Fitting an antibody Fv to a mixed surface on FlbT

The chemical problem at this site is that greasy and charged side chains lie close together. A largely helical surface presents phenylalanines, leucines and methionines among glutamates, asparagines and an arginine, so a binder must cover the hydrocarbon without leaving polar groups buried and unpaired. The target is FlbT, a putative flagellum biosynthesis repressor from Alphaproteobacteria. All structures and outcomes here are computed, and real binding may differ.

The target sequence is: MPLKLTLRRNEKILIGNAVLQNGDAKSEFVVLNHVPVLREKDMMTEEQADTVAKKIYYTILNMYVSPEQERSFHNFYFLLLKQMLVMPLGDEGLDLMMETSEHIIAGDHYKALKSCKKLIDYEAEVLSHGE

The starting Fv is: VH: DVQLQESGPSLVKPSQTLSLTCSVTGDSVSNRIWSWIRKFPGNRLEYMGYVFSLIFPAYNPSLKSRISITRDTSKNQYYLDLNSVTTEDTATYYCANGASGYWGQGTLVTVSA VL: DIVLTQSPATLSVTPGNSVSLSCRASQSVLDSLHWYQQKSHESPRLLIKYADELESGIPSRFRGRGRGTRFRLSINSVETEDFGMYFCQQSATLHPTFGGGTKLEIK

Modelled complex:
């Protein structure tokens, strides 16, 4: 249960509903109870979510940090998934979409975020081939 | 029982910033999605935006260049700042808890020279 | 943004009769469609959430139905306290929107 965290100098982190910024030195501490934890590198703003896969990622972030509105976010996720399914995806893209959906169904939003990062990378690769 | 109360000025001059406070009792501002909604003369409702956490606000695209929604967990309040107001921003402003059905009573703000 | 079109704009009814109000979305919102009532000088009141779920404390004469792009709010045996504005609202995207409203008035 306890989560040990090491923060770099000036690193931002979301713990529960609080955004913390570390001071000028490396810090270690333990989170004693279950709360959402999100490192700065895993954060995304609405403005940054400018592709379908990134919008999916942003939606999962909202599920992770705001579980009380989850039903509307699941509906939005489903609508975005439909948008992505009409793209000419290969087997890898479909597998990543399935993996992400399985984690969401299991309620493991942190794992869903991790698999969705791979989906973002895959989307970028597909788009860069300019087809 | 959750209660919301808007507070702030009832009159703001054009080009100034409209700043409103929503005080929440019966729940923490950290536990829910908190929104600002306004009703114009003529009964049109506009969803202005909401905040999940300090990092994840979402704003109506038509307001995005001049709106900010923030919160202060120590005071259990959340805030609306609307910059560069015009007479077209005259409306009754409501704070609300998403689609949960908790609304403040509303505060009329008039933008006039 | 998703546009919600409510019809009719005004509906005149004699108390005791039943009515049905329409809300149409420009694209699917699945079941993320909610209904509010607003009377003069009051805050909006949530009636129906997620298309058909009656909010606690709301009379059973109110009923919602629909999915996707077409939704209806029915009021069986309208009472004098039911007159006012009715709005639909979608929450299927990051930018929720309201319909233009239907005014329910005494005939």
């Amino acid at each position: 249960m306890p989560l040990k965290l090491t923060l770099r100098r000036n690193e931002k982190i979301l713990i529960g509903n609080a955004v913390l910024q570390n001071g000028d030195a490396k810090s270690e501490f333990v989170v004693l109870n279950h709360v959402p934890v999100l490192r700065e590198k895993d954060m995304m703003t609405e403005e940054q979510a400018d592709t379908v896969a990134k919008k999916i990622y942003y939606t999962i972030l909202n599920m992770y940090v705001s579980p009380e509105q989850e039903r509307s976010f699941h509906n939005f996720y489903f609508l975005l998934l439909k948008q992505m399914l009409v793209m000419p995806l290969g087997d890898e893209g479909l597998d990543l979409m399935m993996e992400t959906s399985e984690h969401i169904i299991a309620g493991d939003h942190y794992k869903a975020l991790k698999s969705c990062k791979k989906l973002i990378d895959y989307e970028a690769e597909v788009l860069s081939h300019g087809e | 029982d959750v209660q919301l109360q808007e507070s702030g000025p009832s009159l703001v001059k054009p080009s100034q910033t409209l700043s409103l406070t929503c005080s929440v009792t019966g729940d923490s501002v950290s536990n829910r999605i908190w929104s600002w909604i306004r009703k114009f003369p003529g009964n049109r409702l506009e969803y202005m935006g909401y905040v999940f956490s300090l990092i994840f606000p979402a704003y109506n695209p038509s307001l995005k260049s001049r709106i900010s929604i923030t919160r202060d967990t120590s005071k259990n309040q959340y805030y609306l700042d609307l910059n560069s107001v015009t007479t077209e921003d005259t409306a009754t402003y409501y704070c609300a808890n998403g689609a949960s059905g908790y609304w403040g009573q509303g505060t009329l703000v008039t933008v006039s020279a | 943004d998703i546009v919600l079109t409510q019809s009719p704009a005004t509906l005149s009814v004699t108390p005791g009769n039943s009515v049905s109000l329409s809300c149409r979305a420009s694209q699917s919102v699945l079941d993320s469609l909610h209904w509010y009532q607003q009377k003069s000088h009051e805050s909006p009141r949530l009636l129906i959430k997620y298309a058909d779920e009656l909010e606690s404390g709301i009379p059973s004469r109110f009923r919602g139905r629909g999915r996707g792009t077409r939704f209806r709010l029915s009021i069986n045996s309208v009472e004098t306290e039911d007159f006012g504005m009715y709005f639909c609202q979608q929450s299927a995207t990051l930018h929720p929107t309201f319909g233009g409203g239907t005014k329910l008035e005494i005939k």

HC and LC mark the binder's heavy and light chains, each numbered sequentially rather than by an antibody scheme. At the start, HC CDR-H2 lays Phe52, Ile55 and Phe56 against a mostly hydrophobic stretch of the target. LC Asp31 and Glu53 form salt bridges with target Arg71, while LC Leu30, Thr93 and Leu94 cover the region around target Phe76. This design is the initial running best, and each mutant is made from, and compared with, the running best of the moment.

The first mutant, with lysine in place of HC Asn31 and glutamate in place of LC Tyr50, shows a large loss of predicted affinity. HC Asn31, in CDR-H1, only grazes target Asn17 and Glu68, whereas LC Tyr50, in CDR-L2, lies against target Arg71 and hydrogen bonds to Ser72. The mutant cannot be placed reliably. Glutamate might look a natural partner for the arginine, but it removes the ring and adds a third acid there, a plausible cost that cannot be separated from the lysine's.

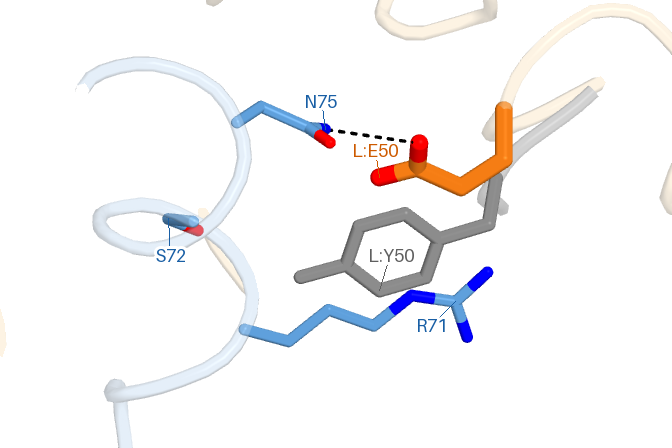
Glutamate in place of LC Tyr50 near target Arg71, Ser72 and Asn75, with the old side chain gray, the new one orange and target residues blue. The close-ups each come from a single predicted structure, whose polar contacts are dashed; some don't hold up in repeat predictions, and the text doesn't count them.

Introducing tyrosine in place of HC Leu54 keeps predicted affinity about where it is. This CDR-H2 leucine just reaches target Val19, and the larger ring settles against it. That modest extra contact brings no clear benefit, and the leucine stays.

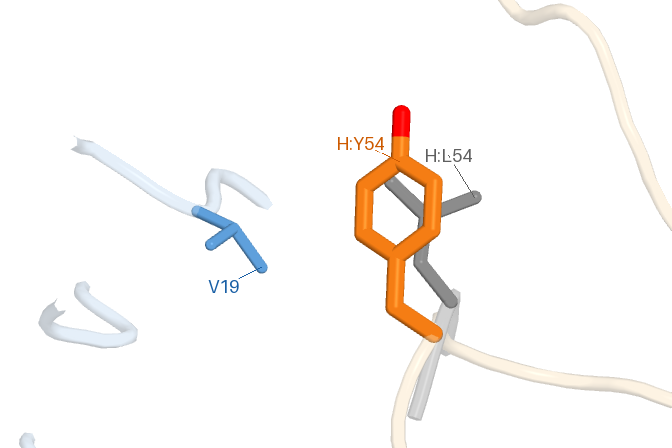
Tyrosine in place of HC Leu54, with target Val19.

For valine in place of HC Ile55 and phenylalanine in place of LC His95, the predicted verdict is worse binding. HC Ile55 rests on target Leu14, Val19 and Met43, and LC His95, in CDR-L3, hydrogen bonds to target Glu46. No dependable pose emerges. Valine has less reach and phenylalanine cannot make that bond, so either could be responsible.

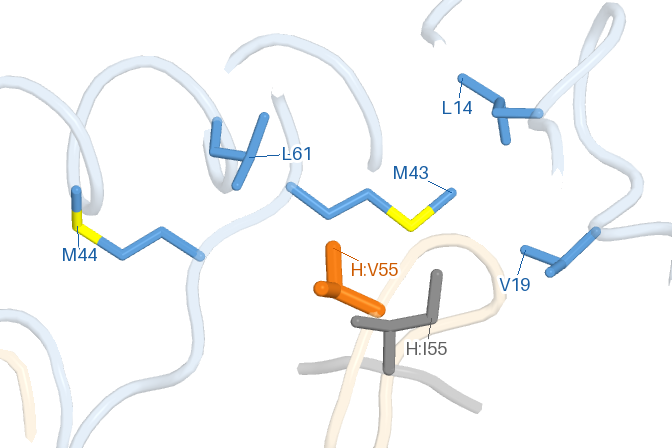
Valine in place of HC Ile55, with target Leu14, Val19, Met43, Met44 and Leu61.

With leucines in place of HC Asn31 and HC Ala58, the modelled association deteriorates sharply. Both original residues make only glancing contact, the asparagine with target Asn17 and Glu68, the CDR-H2 alanine with target Glu46. The mutant's position is uncertain, but bulky hydrocarbon may sit badly beside such polar neighbours.

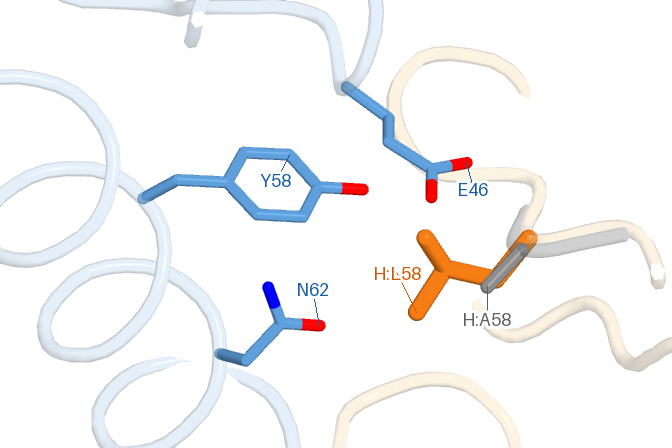
Leucine in place of HC Ala58, with target Glu46, Tyr58 and Asn62.

The mutant with glutamate in place of HC Pro57 loses predicted affinity. The proline brushes target Glu46 and Tyr58, and its replacement leaves no trustworthy pose. The mutation may loosen CDR-H2, set one acid against another, or both. The starting design is still the running best.

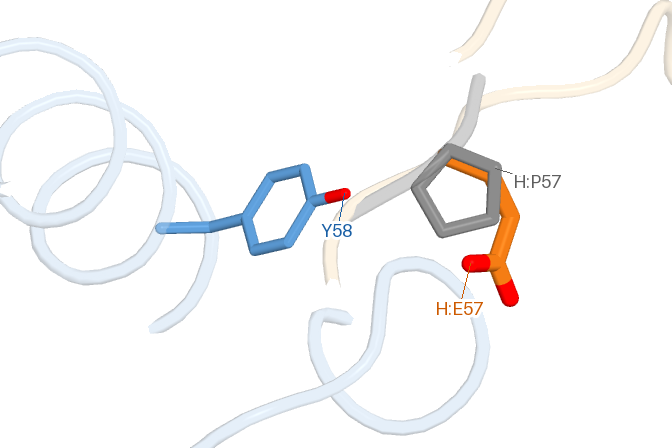
Glutamate in place of HC Pro57, with target Tyr58.

Introducing arginine in place of HC Phe52, proline in place of HC Ile55 and serine in place of HC Ala58 raises predicted affinity. Where the phenylalanine lies on target Asn62, Ser66 and Phe73, the arginine hydrogen bonds to target Tyr58 and Asn62. The serine donates a hydrogen bond to target Glu46, which LC Leu94 now also touches. The proline gives up the isoleucine's hydrophobic contacts without steady replacements. Better polar pairing may outweigh that loss, though no single mutation can claim the gain. All three enter the running best.

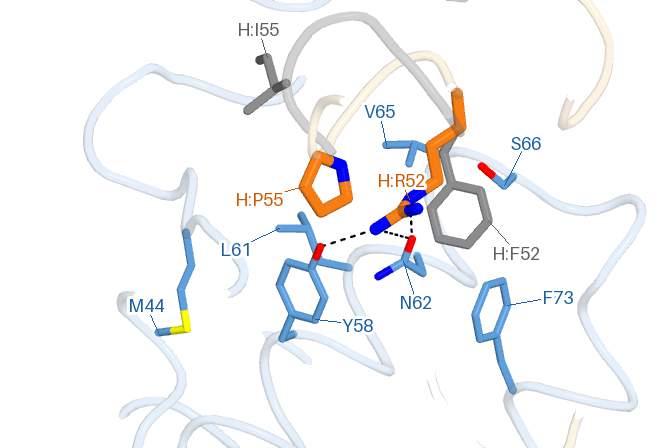
Arginine in place of HC Phe52 and proline in place of HC Ile55, with target residues including Tyr58, Asn62, Ser66 and Phe73.

With alanine back in place of HC Ser58, glutamine in place of LC Leu30 and valine in place of LC Leu94, the computed verdict on binding is unfavorable. The serine's bond to target Glu46 disappears. In CDR-L1, glutamine keeps the leucine's contact with target Asn75 but loses Phe78 and Leu79. In CDR-L3, valine meets target Phe73 instead of Glu46, Tyr58 and Phe76. Each mutation sheds something, so the cost may well be shared.

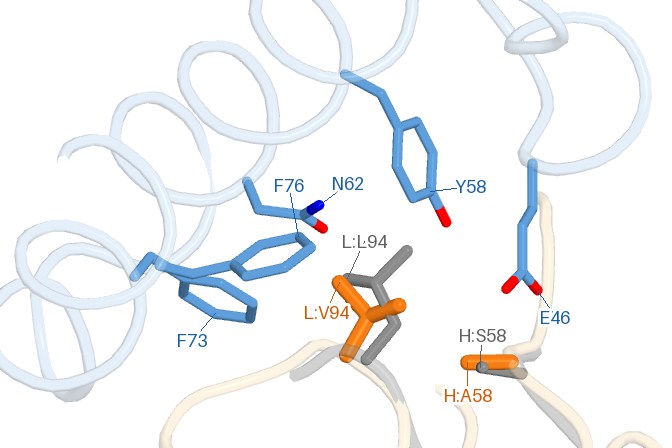
Valine in place of LC Leu94 and alanine in place of HC Ser58, with target Glu46, Tyr58, Asn62, Phe73 and Phe76.

With aspartate in place of HC Asn97, the modelled association seems to hold. This CDR-H3 asparagine only skims target Glu68, and the aspartate finds no lasting partner. A framework contact between HC Lys64 and target Glu47 also lapses, at little apparent cost. The mutation is not retained.

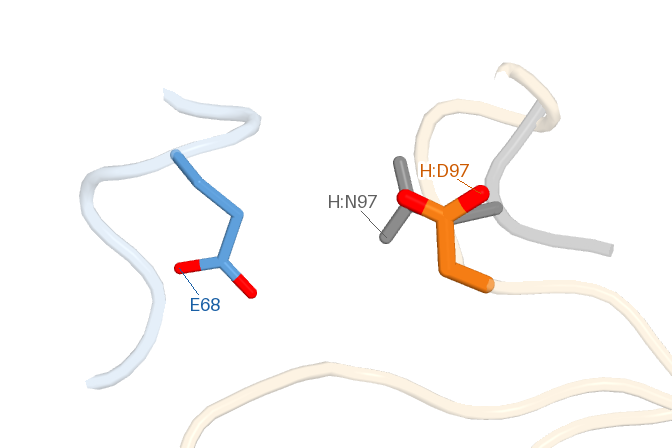
Aspartate in place of HC Asn97, with target Glu68.

The mutant with tyrosines in place of HC Asn31 and HC Asn97 and arginine in place of HC Ser100 comes out about level in predicted affinity. HC Asn31, which by now hydrogen bonds to target Asn17, gives way to a ring lying against it. Both CDR-H3 positions lose their faint contact with target Glu68, so even arginine forms no salt bridge, and HC Lys64 again leaves target Glu47. These positions seem peripheral, and the running best is unchanged.

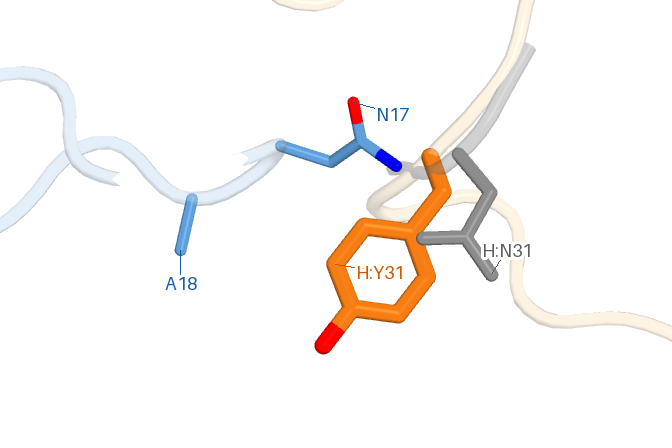
Tyrosine in place of HC Asn31 near target Asn17 and Ala18, with the old binder laid onto the new pose.

Introducing lysine in place of LC Asp31 and glutamate in place of LC Tyr50 greatly lowers predicted affinity. The aspartate pairs with target Arg71 and hydrogen bonds to Asn75, while the tyrosine engages target Arg71 and Ser72. No convincing complex is found. Lysine would turn attraction to the arginine into repulsion. Both mutants carrying LC Glu50 fare very poorly, which casts suspicion on it, although it is never tested alone.

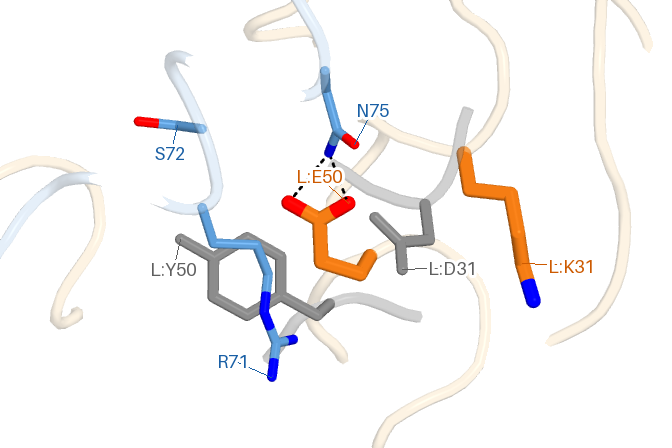
Glutamate in place of LC Tyr50 and lysine in place of LC Asp31, with target Arg71, Ser72 and Asn75.

For tyrosine in place of HC Leu54 and valine in place of LC Ala92, the predicted verdict is improved binding. The leucine now lies loosely near target Leu14, Leu38, Asn62 and Val65. Tyrosine fits against target Met43, Met44 and Leu61 and hydrogen bonds to the Met44 backbone. In CDR-L3, alanine hardly reaches target Phe76 and Leu79, while valine makes proper contact with target Asn75 and Leu79. Elsewhere, HC Ala99 meets target Gln69, LC Ser32 bonds to target Ser72, and HC Arg52 loses its packing against target Asn62.

The same tyrosine was neutral earlier. The remodelled CDR-H2 may now aim it at a better spot, or the valine may supply the gain. Both are carried forward.

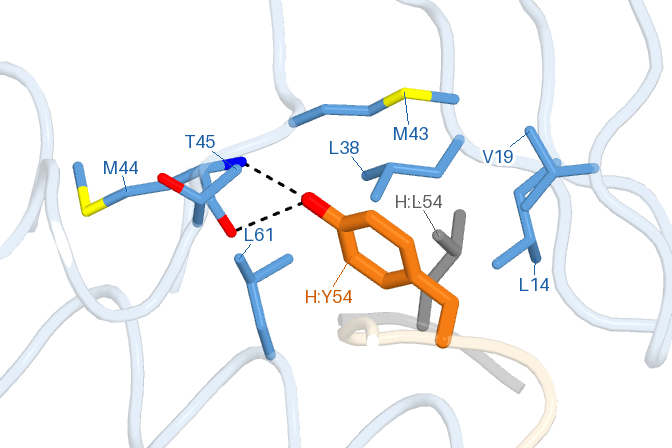
Tyrosine in place of HC Leu54, with target residues including Met43, Met44 and Leu61.

With serine in place of HC Trp34, the modelled association seems to improve. Neither side chain at this CDR-H1 position has a steady contact with the target. Nearby, HC Arg52 exchanges its bond to target Asn62 for contact with Phe73, HC Ser53 reaches target Ser66, and HC Tyr54 leaves target Met43. Removing the bulky indole may let CDR-H2 resettle, but the contacts do not establish why that helps. The serine joins the running best.

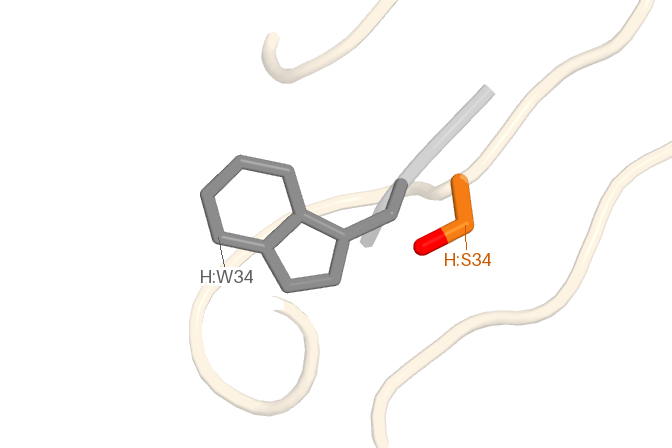
Serine in place of HC Trp34, with no target residue close enough to draw.

The mutant with arginine in place of HC Tyr54 and lysine in place of LC Leu94 suffers a large loss of predicted affinity. The tyrosine sits against target Leu14, Leu61 and Val65 and bonds to the Met44 backbone, while the leucine covers target Glu46, Tyr58 and Phe76. The mutant has no well-defined pose. Putting charges into two largely hydrophobic settings is probably costly, even with a glutamate near the lysine.

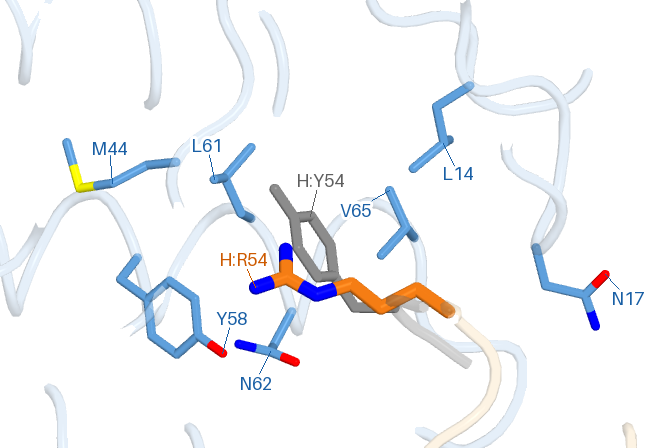
Arginine in place of HC Tyr54, laid onto the earlier design's pose, with target residues including Leu14, Met44, Leu61 and Val65.

Introducing threonine in place of HC Ser30 and histidine in place of LC Ser91 raises predicted affinity. In CDR-H1, threonine grazes target Asn17 just as serine does. In CDR-L3, histidine gives up the serine's hydrogen bonds to target Ser72 and only brushes it. LC Ser32 loses its bond to that residue too, while HC Tyr54 gains packing against target Met44. These contacts do not readily explain the gain. Both mutations are kept.

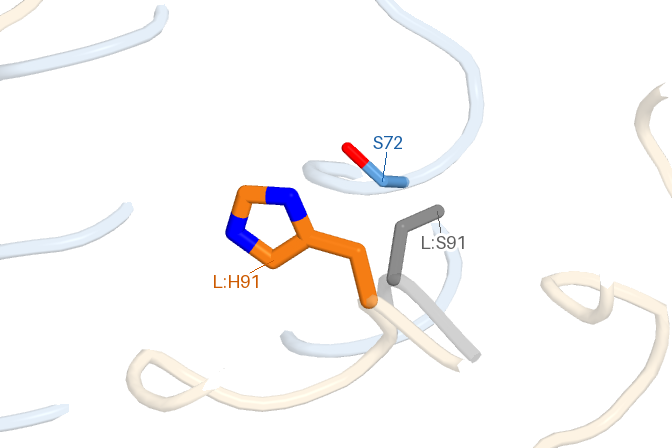
Histidine in place of LC Ser91, with target Ser72.

This mutant is the best overall, with a confidently modelled interface and far better predicted binding than the start. It carries HC Thr30, Ser34, Arg52, Tyr54, Pro55 and Ser58, with LC His91 and Val92.

Its sequence is: VH: DVQLQESGPSLVKPSQTLSLTCSVTGDSVTNRISSWIRKFPGNRLEYMGYVRSYPFPSYNPSLKSRISITRDTSKNQYYLDLNSVTTEDTATYYCANGASGYWGQGTLVTVSA VL: DIVLTQSPATLSVTPGNSVSLSCRASQSVLDSLHWYQQKSHESPRLLIKYADELESGIPSRFRGRGRGTRFRLSINSVETEDFGMYFCQQHVTLHPTFGGGTKLEIK

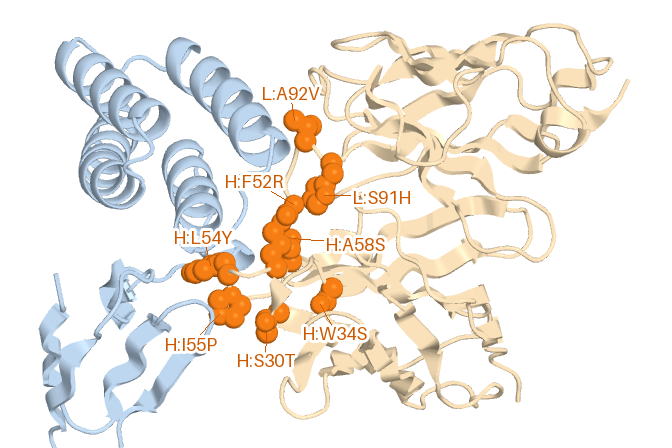
The final complex, with the target pale blue, the binder pale orange and side chains that differ from the start as orange spheres.

The predictions favor hydrophobic cover on two patches of this target. On the first, HC Tyr54 lies among target Leu14, Met44, Tyr58, Leu61 and Val65 and bonds to the Met44 backbone, flanked by HC Pro55 on target Leu14 and Asn17 and HC Phe56 on target Val19, Met43 and Thr45. On the second, aliphatic side chains at LC 30, 92 and 94, with LC Thr93, cover target Phe76, Phe78 and Leu79.

Around these patches, the predictions favor matched polar partners: acids at LC 31 and 53 and a tyrosine at LC 50 for target Arg71, LC Asp31 and Ser32 for target Asn75, a small hydroxyl at HC 58 for target Glu46, and arginine at HC 52, which ends up paired with target Glu70 and resting on Phe73. They also prefer serine to tryptophan at HC 34, while the CDR-H3 mutations tried offer little. Glutamate at HC 57 is disfavored. On the weaker evidence of combined mutations, so are positive charges at HC 54, LC 31 or LC 94, glutamate at LC 50, and trading away the leucines at LC 30 and 94.